# Substitutions in a nanobody against a SAM-dependent DNA methyltransferase

The target was a SAM-dependent DNA methyltransferase from Rhizobiaceae, possibly a single domain of it.

Target sequence: MASKNIGGLMAGGLAISQAEHFYPTPPEPTQSLIDFYGDIIPLIVVEGACGNGAMSRVIAANGFTVLSSDRYHRGFGWGAVDFTSLPAIDAWKRCAMITNPPFFAADEFIIHAHRLGFPFIALYLKQTYWNAAKRYDLWKKYPPKAQHPLSWRVDFTGGRNATMDCMWCCWGDNVPVSNEPLRRP

Starting nanobody, numbered sequentially along the chain: EVQLVESGGGLVQAGGSLRLSCAASGFAFRPDITTWYRQAPGKEREWVAAIFTKGITTYADSVKGRFTISRDNSKNTVYLQMNSLKPEDTAVYYCNVLAFGYGGGFRNYWGQGTQVTVSS

Backbone model:
Amino acid sequence: MASKNIGGLMAGGLAISQAEHFYPTPPEPTQSLIDFYGDIIPLIVVEGACGNGAMSRVIAANGFTVLSSDRYHRGFGWGAVDFTSLPAIDAWKRCAMITNPPFFAADEFIIHAHRLGFPFIALYLKQTYWNAAKRYDLWKKYPPKAQHPLSWRVDFTGGRNATMDCMWCCWGDNVPVSNEPLRRP
Amino acid sequence: EVQLVESGGGLVQAGGSLRLSCAASGFAFRPDITTWYRQAPGKEREWVAAIFTKGITTYADSVKGRFTISRDNSKNTVYLQMNSLKPEDTAVYYCNVLAFGYGGGFRNYWGQGTQVTVSS
């Protein structure tokens, strides 16, 4: 959804199309993933939907080297680099991919991350992500090793909504099979 | 528009050393990923080493401990120091650069290759 009067419309409090996409991931879900997996996560992390860098900063604060991109230039990371257009290079096989993809692109992120060969892939998705007939074949082709609910409620709003019901969905040969809820850091 | 030139190849005895260079011209410095590949006659091209933004390096198992990749940003040059060379390291070595932000996105550049021959 294009917004040519960004300053005026955003100042008017109408954040319908941008609220959930500009709502930076709170630090706790990312920290809980890192706490759980530790040394399984390769030291170089591609964060392919970095937004304003909220998730990238948590990852970097834990000692990782973060390569950050976003389809839109938001003043952080590579800017204007669409993760789904990254070319295959074998160096990705030494990296992790960890991100909160935009809802409309989550399927593409799963497919492309597997094509690029990341040994550790973690996507922050709604818990209902797989509750869709159109995703059955995607599941069969790329079954996740782990789907971690969070053992706390992430408070983005004054009420329960879909953004509070997210999970980490993880893939990788060294990722153990798990549905263990992640503990709040 | 961007030119990558590999150099430093040649003939060397087993156990010897060579240093390859990948010099880039024709673009302003940007954070990037530089990768060395090699291809022996009749074989598929294989990955050797990579250096990422901020200087983090990774290596294929077959060269780890013998090869070192490094970057000199002042010269826009990436090096591959190859020590303890073996006949199976004989190949044409190629430099690959992934450069971001040029014209909205990325560019993927390849050099022409430099021959390394390790005699027993």

All structures and binding effects described here were computed rather than measured.

## Candidate 1: F52Y, T58I, G104S

In the binder's CDR2, Phe52 lay against target Ile44, Leu67, Ala91 and Cys95, and Thr58 against target Arg94. Gly104 in CDR3 grazed target Ala80. Per the model, binding after these substitutions moved downward relative to the starting design, which remained the running best.

No reliable pose emerged. Isoleucine may have been a poor neighbor for the charged arginine, or serine may have restricted the loop, but the effects could not be separated.

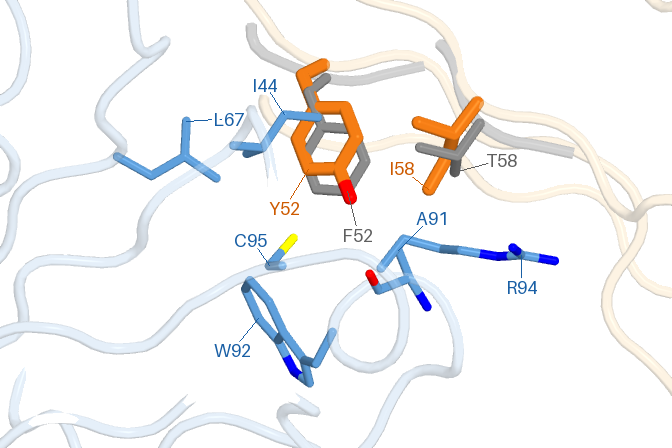
F52Y and T58I near target Ile44, Leu67, Ala91, Arg94 and Cys95, with old side chains gray, new ones orange and target residues blue. Only one of the repeated predictions is pictured each time, with dashes for its possible hydrogen bonds; only those that persist from model to model count as bonds in the text.

## Candidate 2: A50S, N108Y

Binder Ala50 in CDR2 just reached target Ala91, and Asn108 in CDR3 just reached target Pro87. Applied to this binder, the pair was predicted to be beneficial for binding, and both substitutions were carried forward.

Ser50 stayed in marginal contact with target Ala91, while Tyr108 found no consistent partner. The pose shifted, costing binder Tyr37 its hydrogen bond to the target Asp90 backbone and binder Leu98 its packing on target Trp92. These contacts did not explain the gain.

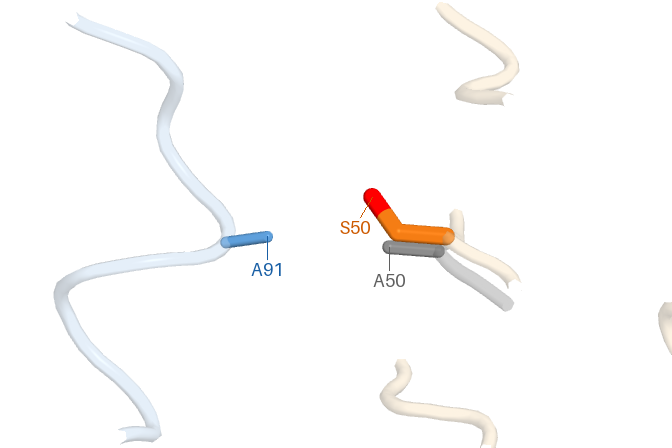
A50S beside target Ala91.

## Candidate 3: F52Y, I56Q, Y59F

All three positions were in the binder's CDR2. Phe52 now rested on target Leu67, Ala91 and Trp92, Ile56 rested on target Ile44 and Thr65, and the Tyr59 backbone hydrogen-bonded to target Arg94. As far as predicted binding went, the set was beneficial, and it became the running best.

Tyr52 packed against target Ile44, Ala91 and Cys95 and hydrogen-bonded to the Ala91 backbone. Gln56 kept both of isoleucine's partners and added a hydrogen bond to target Thr65. Phe59 preserved the backbone bond, which needs no side-chain hydroxyl. Binder Tyr37 and Leu98 recovered their lost contacts, although binder Asp61 gave up a salt bridge to target Arg94.

Adding hydrogen bonds while retaining packing was a plausible source of the gain, though no substitution was isolated. Candidate 1 had also carried F52Y, so its decline probably reflected the accompanying substitutions or the different background.

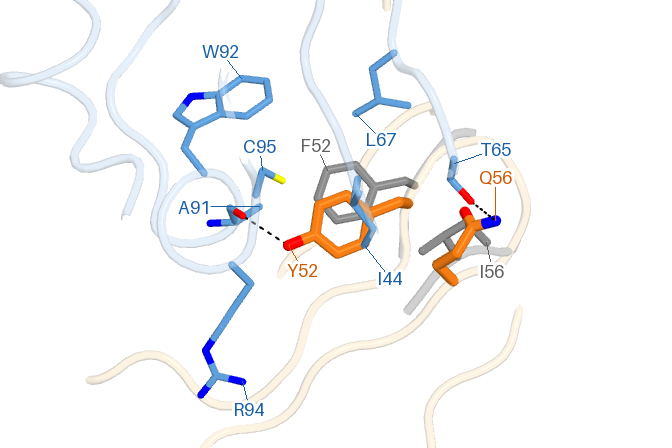
F52Y and I56Q among target Ile44, Thr65, Leu67, Ala91, Trp92, Arg94 and Cys95.

## Candidate 4: K54W, G105S

Binder Lys54 in CDR2 hydrogen-bonded to the backbone of target Val66, in a strand. Gly105 in CDR3 brushed target Ala80 and Val81. What the substitutions produced in the model was much weaker binding, and neither was kept.

The complex could not be placed with confidence. A rigid indole would struggle to reach a backbone carbonyl as the flexible lysine could, and even a small side chain at 105 might have crowded the target loop.

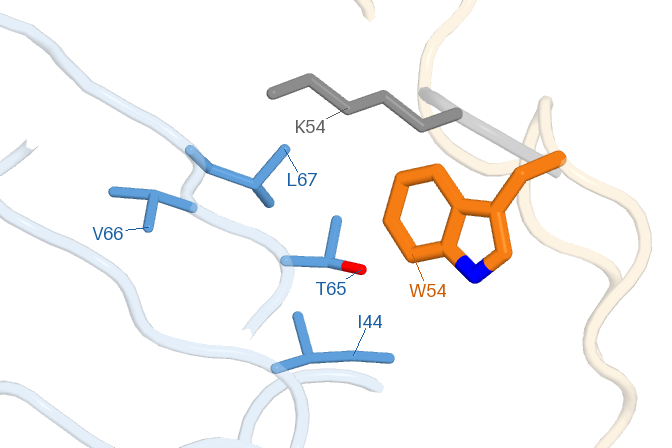
K54W next to target Ile44, Thr65, Val66 and Leu67.

## Candidate 5: D32L, T53G, F100L

These three binder residues shared a neighbor, target Trp78. Asp32 in CDR1 skimmed it, Thr53 in CDR2 packed against it, and Phe100 in CDR3 contacted it along with target Val81 and Leu86. The predicted affinity was greatly diminished versus the running best, which stayed in place.

There was no dependable pose. Removing the threonine side chain and trading a flat ring for leucine may together have left too little surface against the target's tryptophan.

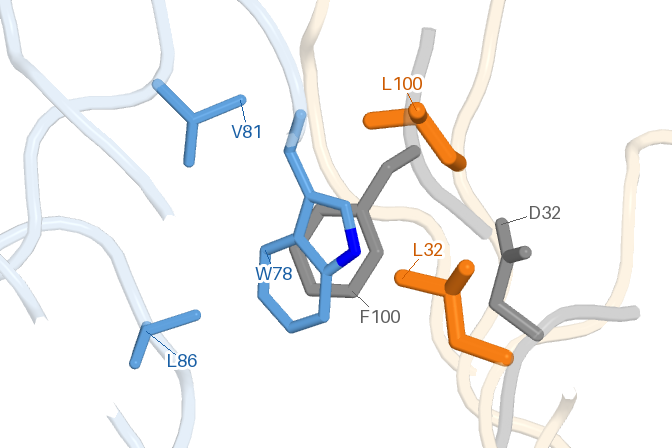
F100L and D32L with target Trp78, Val81 and Leu86.

## Candidate 6: T53R, F106Y

Binder Thr53 sat against target Trp78, and Phe106 in CDR3 covered target Ser85, Leu86 and Pro87. Per the model, binding moved sharply downward relative to the running best, and the pair was dropped.

The binding mode was unresolved. Arginine may have been too long for the space at 53, or the new hydroxyl at 106 may have met a largely nonpolar surface without a hydrogen-bond partner.

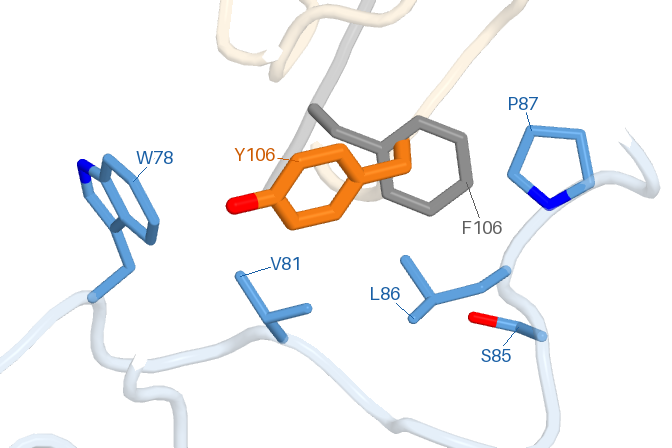
F106Y laid onto the earlier design's pose, near target Trp78, Val81, Ser85, Leu86 and Pro87.

## Candidate 7: G101H

Binder Gly101 in CDR3 made only glancing contact with target Trp78. Applied alone, G101H was predicted to be beneficial for binding, and it joined the running best.

His101 itself still hardly touched the tryptophan. Elsewhere, the backbone of binder Gly105 formed hydrogen bonds with the backbones of target Gly79 and Ala80, and binder Pro31 settled against target Trp78, while Phe100 lost contact with target Leu86. The benefit therefore seemed indirect. Glycine allows many backbone conformations, and histidine may have biased CDR3 toward one that paired with the target loop.

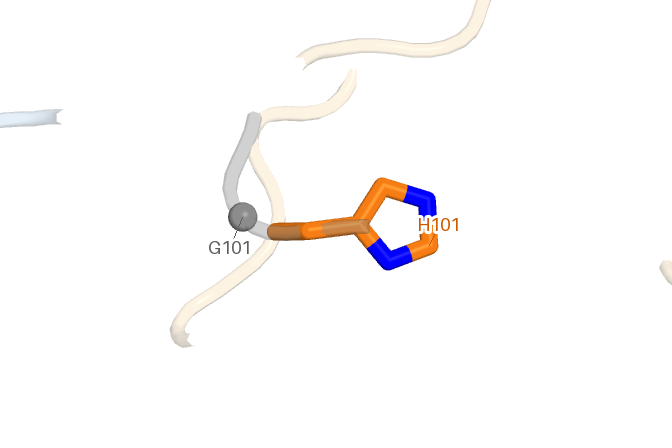
G101H, with no target residue close enough to be drawn.

## Candidate 8: P31V, Q56K

Binder Pro31 in CDR1 leaned on target Trp78. Gln56 packed against target Ile44 and Thr65 and hydrogen-bonded to the latter. For binding the target, the pair was computed to be strongly detrimental, and the running best was unchanged.

No credible pose was found. Valine lacks the ring with which proline stiffens a loop and lies against an indole. Lysine, unlike glutamine, cannot accept a hydrogen bond through its side chain, and it would bring charge close to target Ile44. Either change could have contributed.

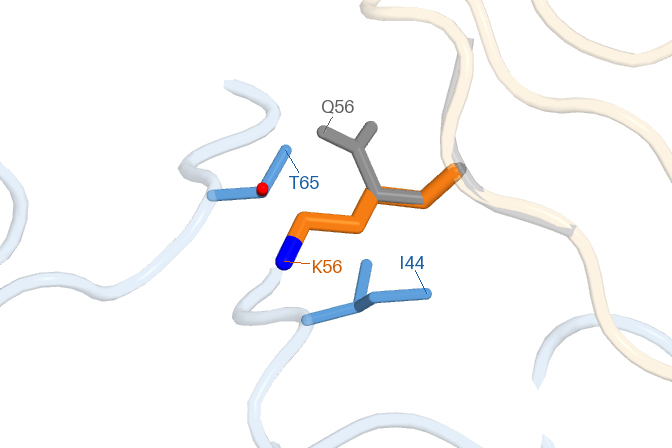
Q56K laid onto the earlier design's pose, beside target Ile44 and Thr65.

## Candidate 9: T53I, Q56S, F100I

Binder Thr53 by now only grazed target Leu67. Gln56 held its packing on target Ile44 and Thr65 and its bond to Thr65, and Phe100 lay on target Trp78 and Val81. The substitutions produced far weaker predicted binding and were discarded.

The model gave no trustworthy arrangement. Serine was probably too short to reproduce glutamine's contacts, and isoleucine at 100, like leucine earlier, offered no aromatic face. The part played by T53I was unclear.

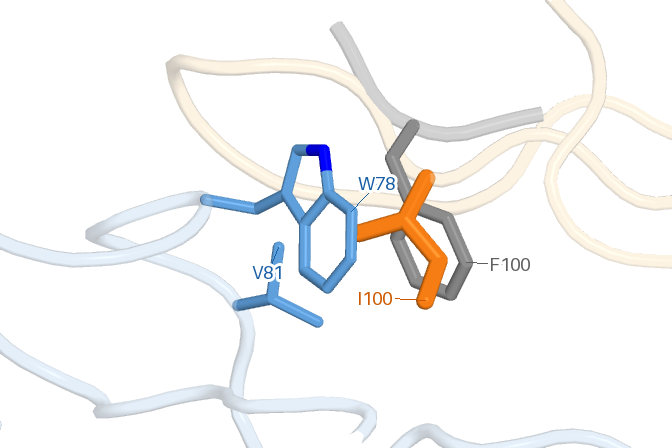
F100I facing target Trp78 and Val81.

## Candidate 10: Y52A, F100G, H101W

Binder Tyr52 contacted target Ile44, Ala91 and Cys95 and bonded to the Ala91 backbone. Phe100 rested on target Trp78 and Val81, with His101 at the fringe of Trp78. Modelled affinity was heavily diminished versus the running best, so the set was not retained.

The nanobody adopted a different pose. Ala52 touched target Ile44 and Thr65, and Gly100 scarcely reached target Tyr72. Trp101 packed against target Ser68, Ser69, Tyr72, Val81 and Leu86 and hydrogen-bonded to the Ser68 backbone. That new site apparently could not make up for removing two aromatic side chains from the original interface.

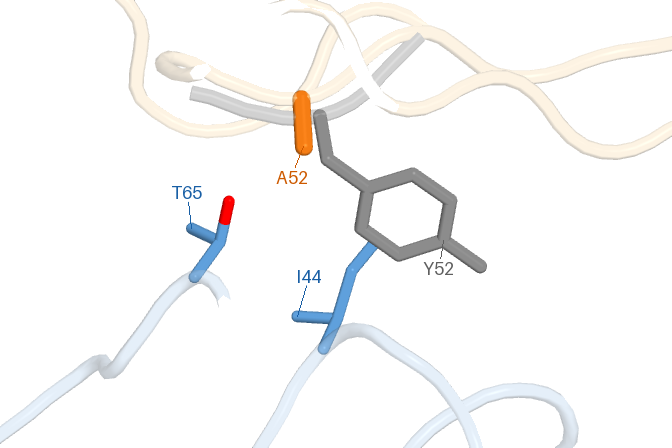
Y52A near target Ile44 and Thr65, with the old binder laid onto the new pose.

## Candidate 11: H101I, Y102F, G104T

In the binder's CDR3, His101 and Tyr102 both skimmed target Trp78, and Gly104 lightly touched target His73, Gly79 and Ala80. Per the model, binding moved steeply downward, and the running best stood.

The pose shifted, and none of the new residues held a stable contact. Binder Gly105 lost both backbone hydrogen bonds and Pro31 left target Trp78, undoing the contacts that had arrived with G101H. Isoleucine and threonine branch close to the backbone and may have disfavored the required loop shape.

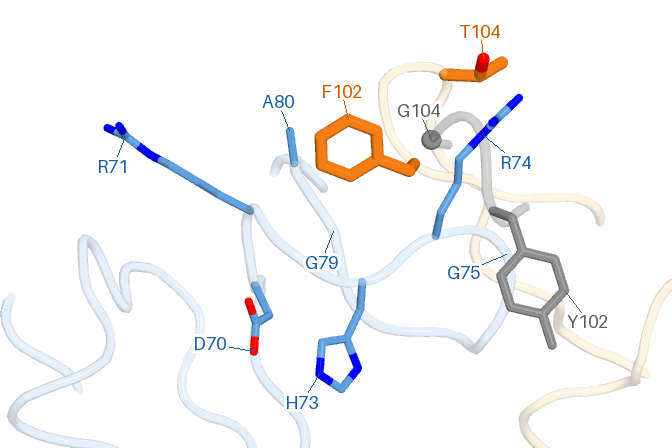
Y102F and G104T near target Asp70, Arg71, His73, Arg74, Gly75, Gly79 and Ala80, with the old binder laid onto the new pose.

## Candidate 12: F106Y, Y108R

Binder Phe106 spanned target Val81, Ser85, Leu86 and Pro87, and Tyr108 had come to rest on target Pro87 and Ile89. Applied to this binder, the substitutions were predicted to be highly detrimental to binding and were left behind.

The pose was indeterminate. Both changes brought more polar groups to a mostly hydrophobic patch, which probably suited the original rings better. F106Y had now appeared in two large declines, though never alone.

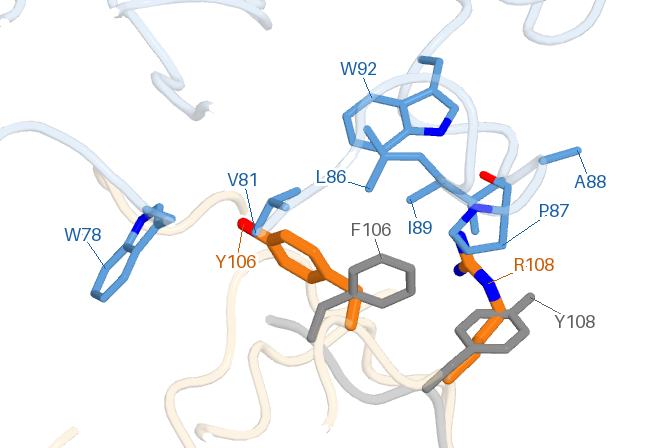
F106Y and Y108R laid onto the earlier design's pose, near target Trp78, Val81, Leu86, Pro87, Ile89 and Trp92.

## Candidate 13: Y52P, L98V, G103N

Binder Tyr52 lay among target Ile44, Ala91 and Cys95, bonded to the Ala91 backbone. In CDR3, Leu98 packed against target Pro87, Ile89 and Trp92, and Gly103 brushed target His73. As far as computed binding went, the set was severely detrimental, and it was not adopted.

No convincing complex formed in the model. Proline could supply neither tyrosine's reach nor its hydroxyl, and the shorter valine probably loosened a second hydrophobic contact. Asn103 may also have altered the loop.

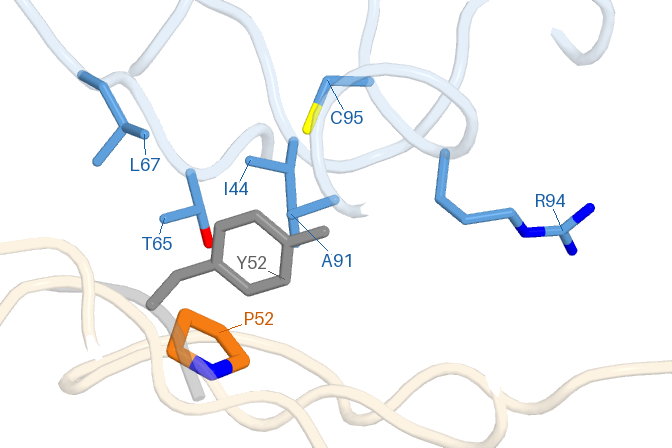
Y52P with target Ile44, Thr65, Leu67, Ala91, Arg94 and Cys95.

## Candidate 14: F100Y, F106L

Binder Phe100 touched target Trp78 and Val81, while Phe106 touched target Val81, Ser85, Leu86 and Pro87. What the pair produced was much weaker predicted binding, leaving the running best as it was.

The placement was again uncertain. Tyr100 kept a ring but added polarity, whereas Leu106 stayed nonpolar but lost the ring. The result hinted that this surface needed both properties, although one substitution might have caused the whole loss.

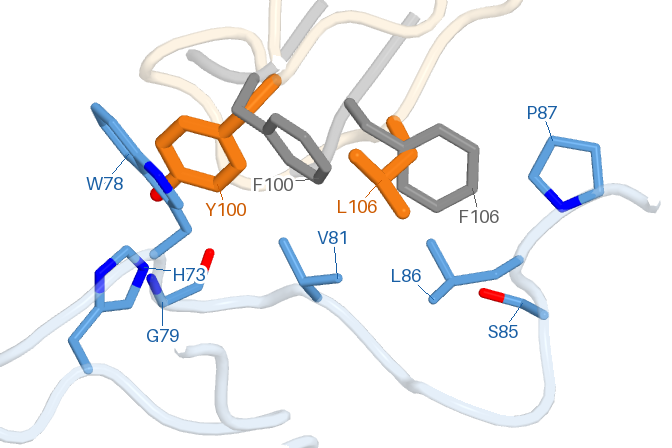
F106L and F100Y laid onto the earlier design's pose, near target His73, Trp78, Gly79, Val81, Ser85, Leu86 and Pro87.

## Candidate 15: S50A

Binder Ser50 made slight contact with target Ala91, and this substitution restored the starting residue. Predicted affinity was roughly retained from the running best, which kept its serine.

Ala50 packed against target Ala91, so either small side chain seemed to fit. This suggested that N108Y had mattered more than A50S in candidate 2, though the background had since changed.

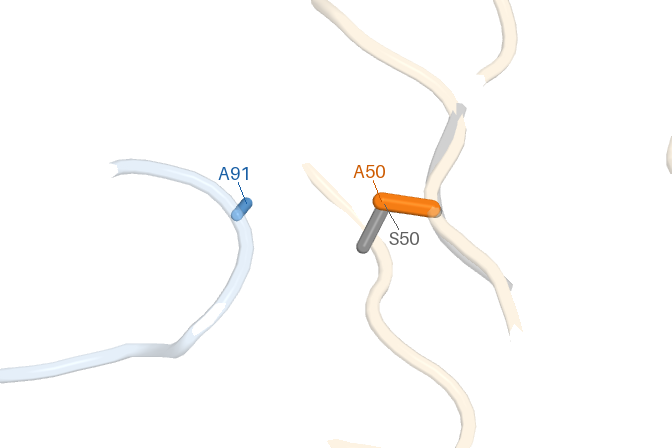
S50A against target Ala91.

## The resulting design

The overall best was candidate 7, carrying A50S, F52Y, I56Q, Y59F, G101H and N108Y. It was predicted to bind far better than the starting nanobody, with moderate confidence in the modelled interface.

Its sequence: EVQLVESGGGLVQAGGSLRLSCAASGFAFRPDITTWYRQAPGKEREWVASIYTKGQTTFADSVKGRFTISRDNSKNTVYLQMNSLKPEDTAVYYCNVLAFHYGGGFRYYWGQGTQVTVSS

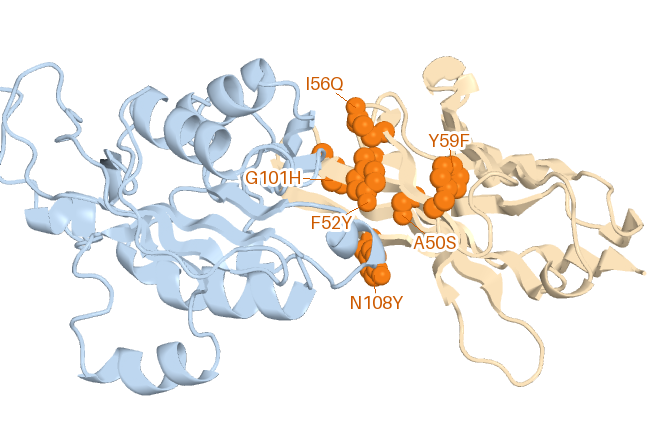
The whole final complex, with the target pale blue, the binder pale orange and the side chains that differ from the start as orange spheres.

## What this target wants from a binder

Against the target's strands and neighboring helix, the predictions favored packing combined with hydrogen bonding. Binder Tyr52 did both at target Ala91, Gln56 did both at target Thr65, and Lys54 reached the target Val66 backbone. Binder Tyr37, Trp47, Thr58 and the backbone of residue 59 held target Asp90 and Arg94. Position 50 accepted alanine or serine.

Across the target's loops, the predictions favored broad hydrophobic contact. Binder Pro31 and Phe100 met target Trp78, Phe106 covered target Val81 and Ser85 through Pro87, and binder Ile33, Leu98 and Tyr108 shared the patch formed by target Pro87, Ile89 and Trp92. Loop shape also appeared to matter: histidine at binder position 101 improved predicted binding with little direct contact, apparently by helping Gly105 pair with the target backbone.

The predictions disfavored candidates that shrank binder Tyr52 or Leu98, replaced Phe100 or Phe106, put charge at 53, 56 or 108, shortened Gln56, or added side chains at glycines 103 to 105. Every such candidate carried several substitutions, so these cautions applied more firmly to the combinations than to any single position.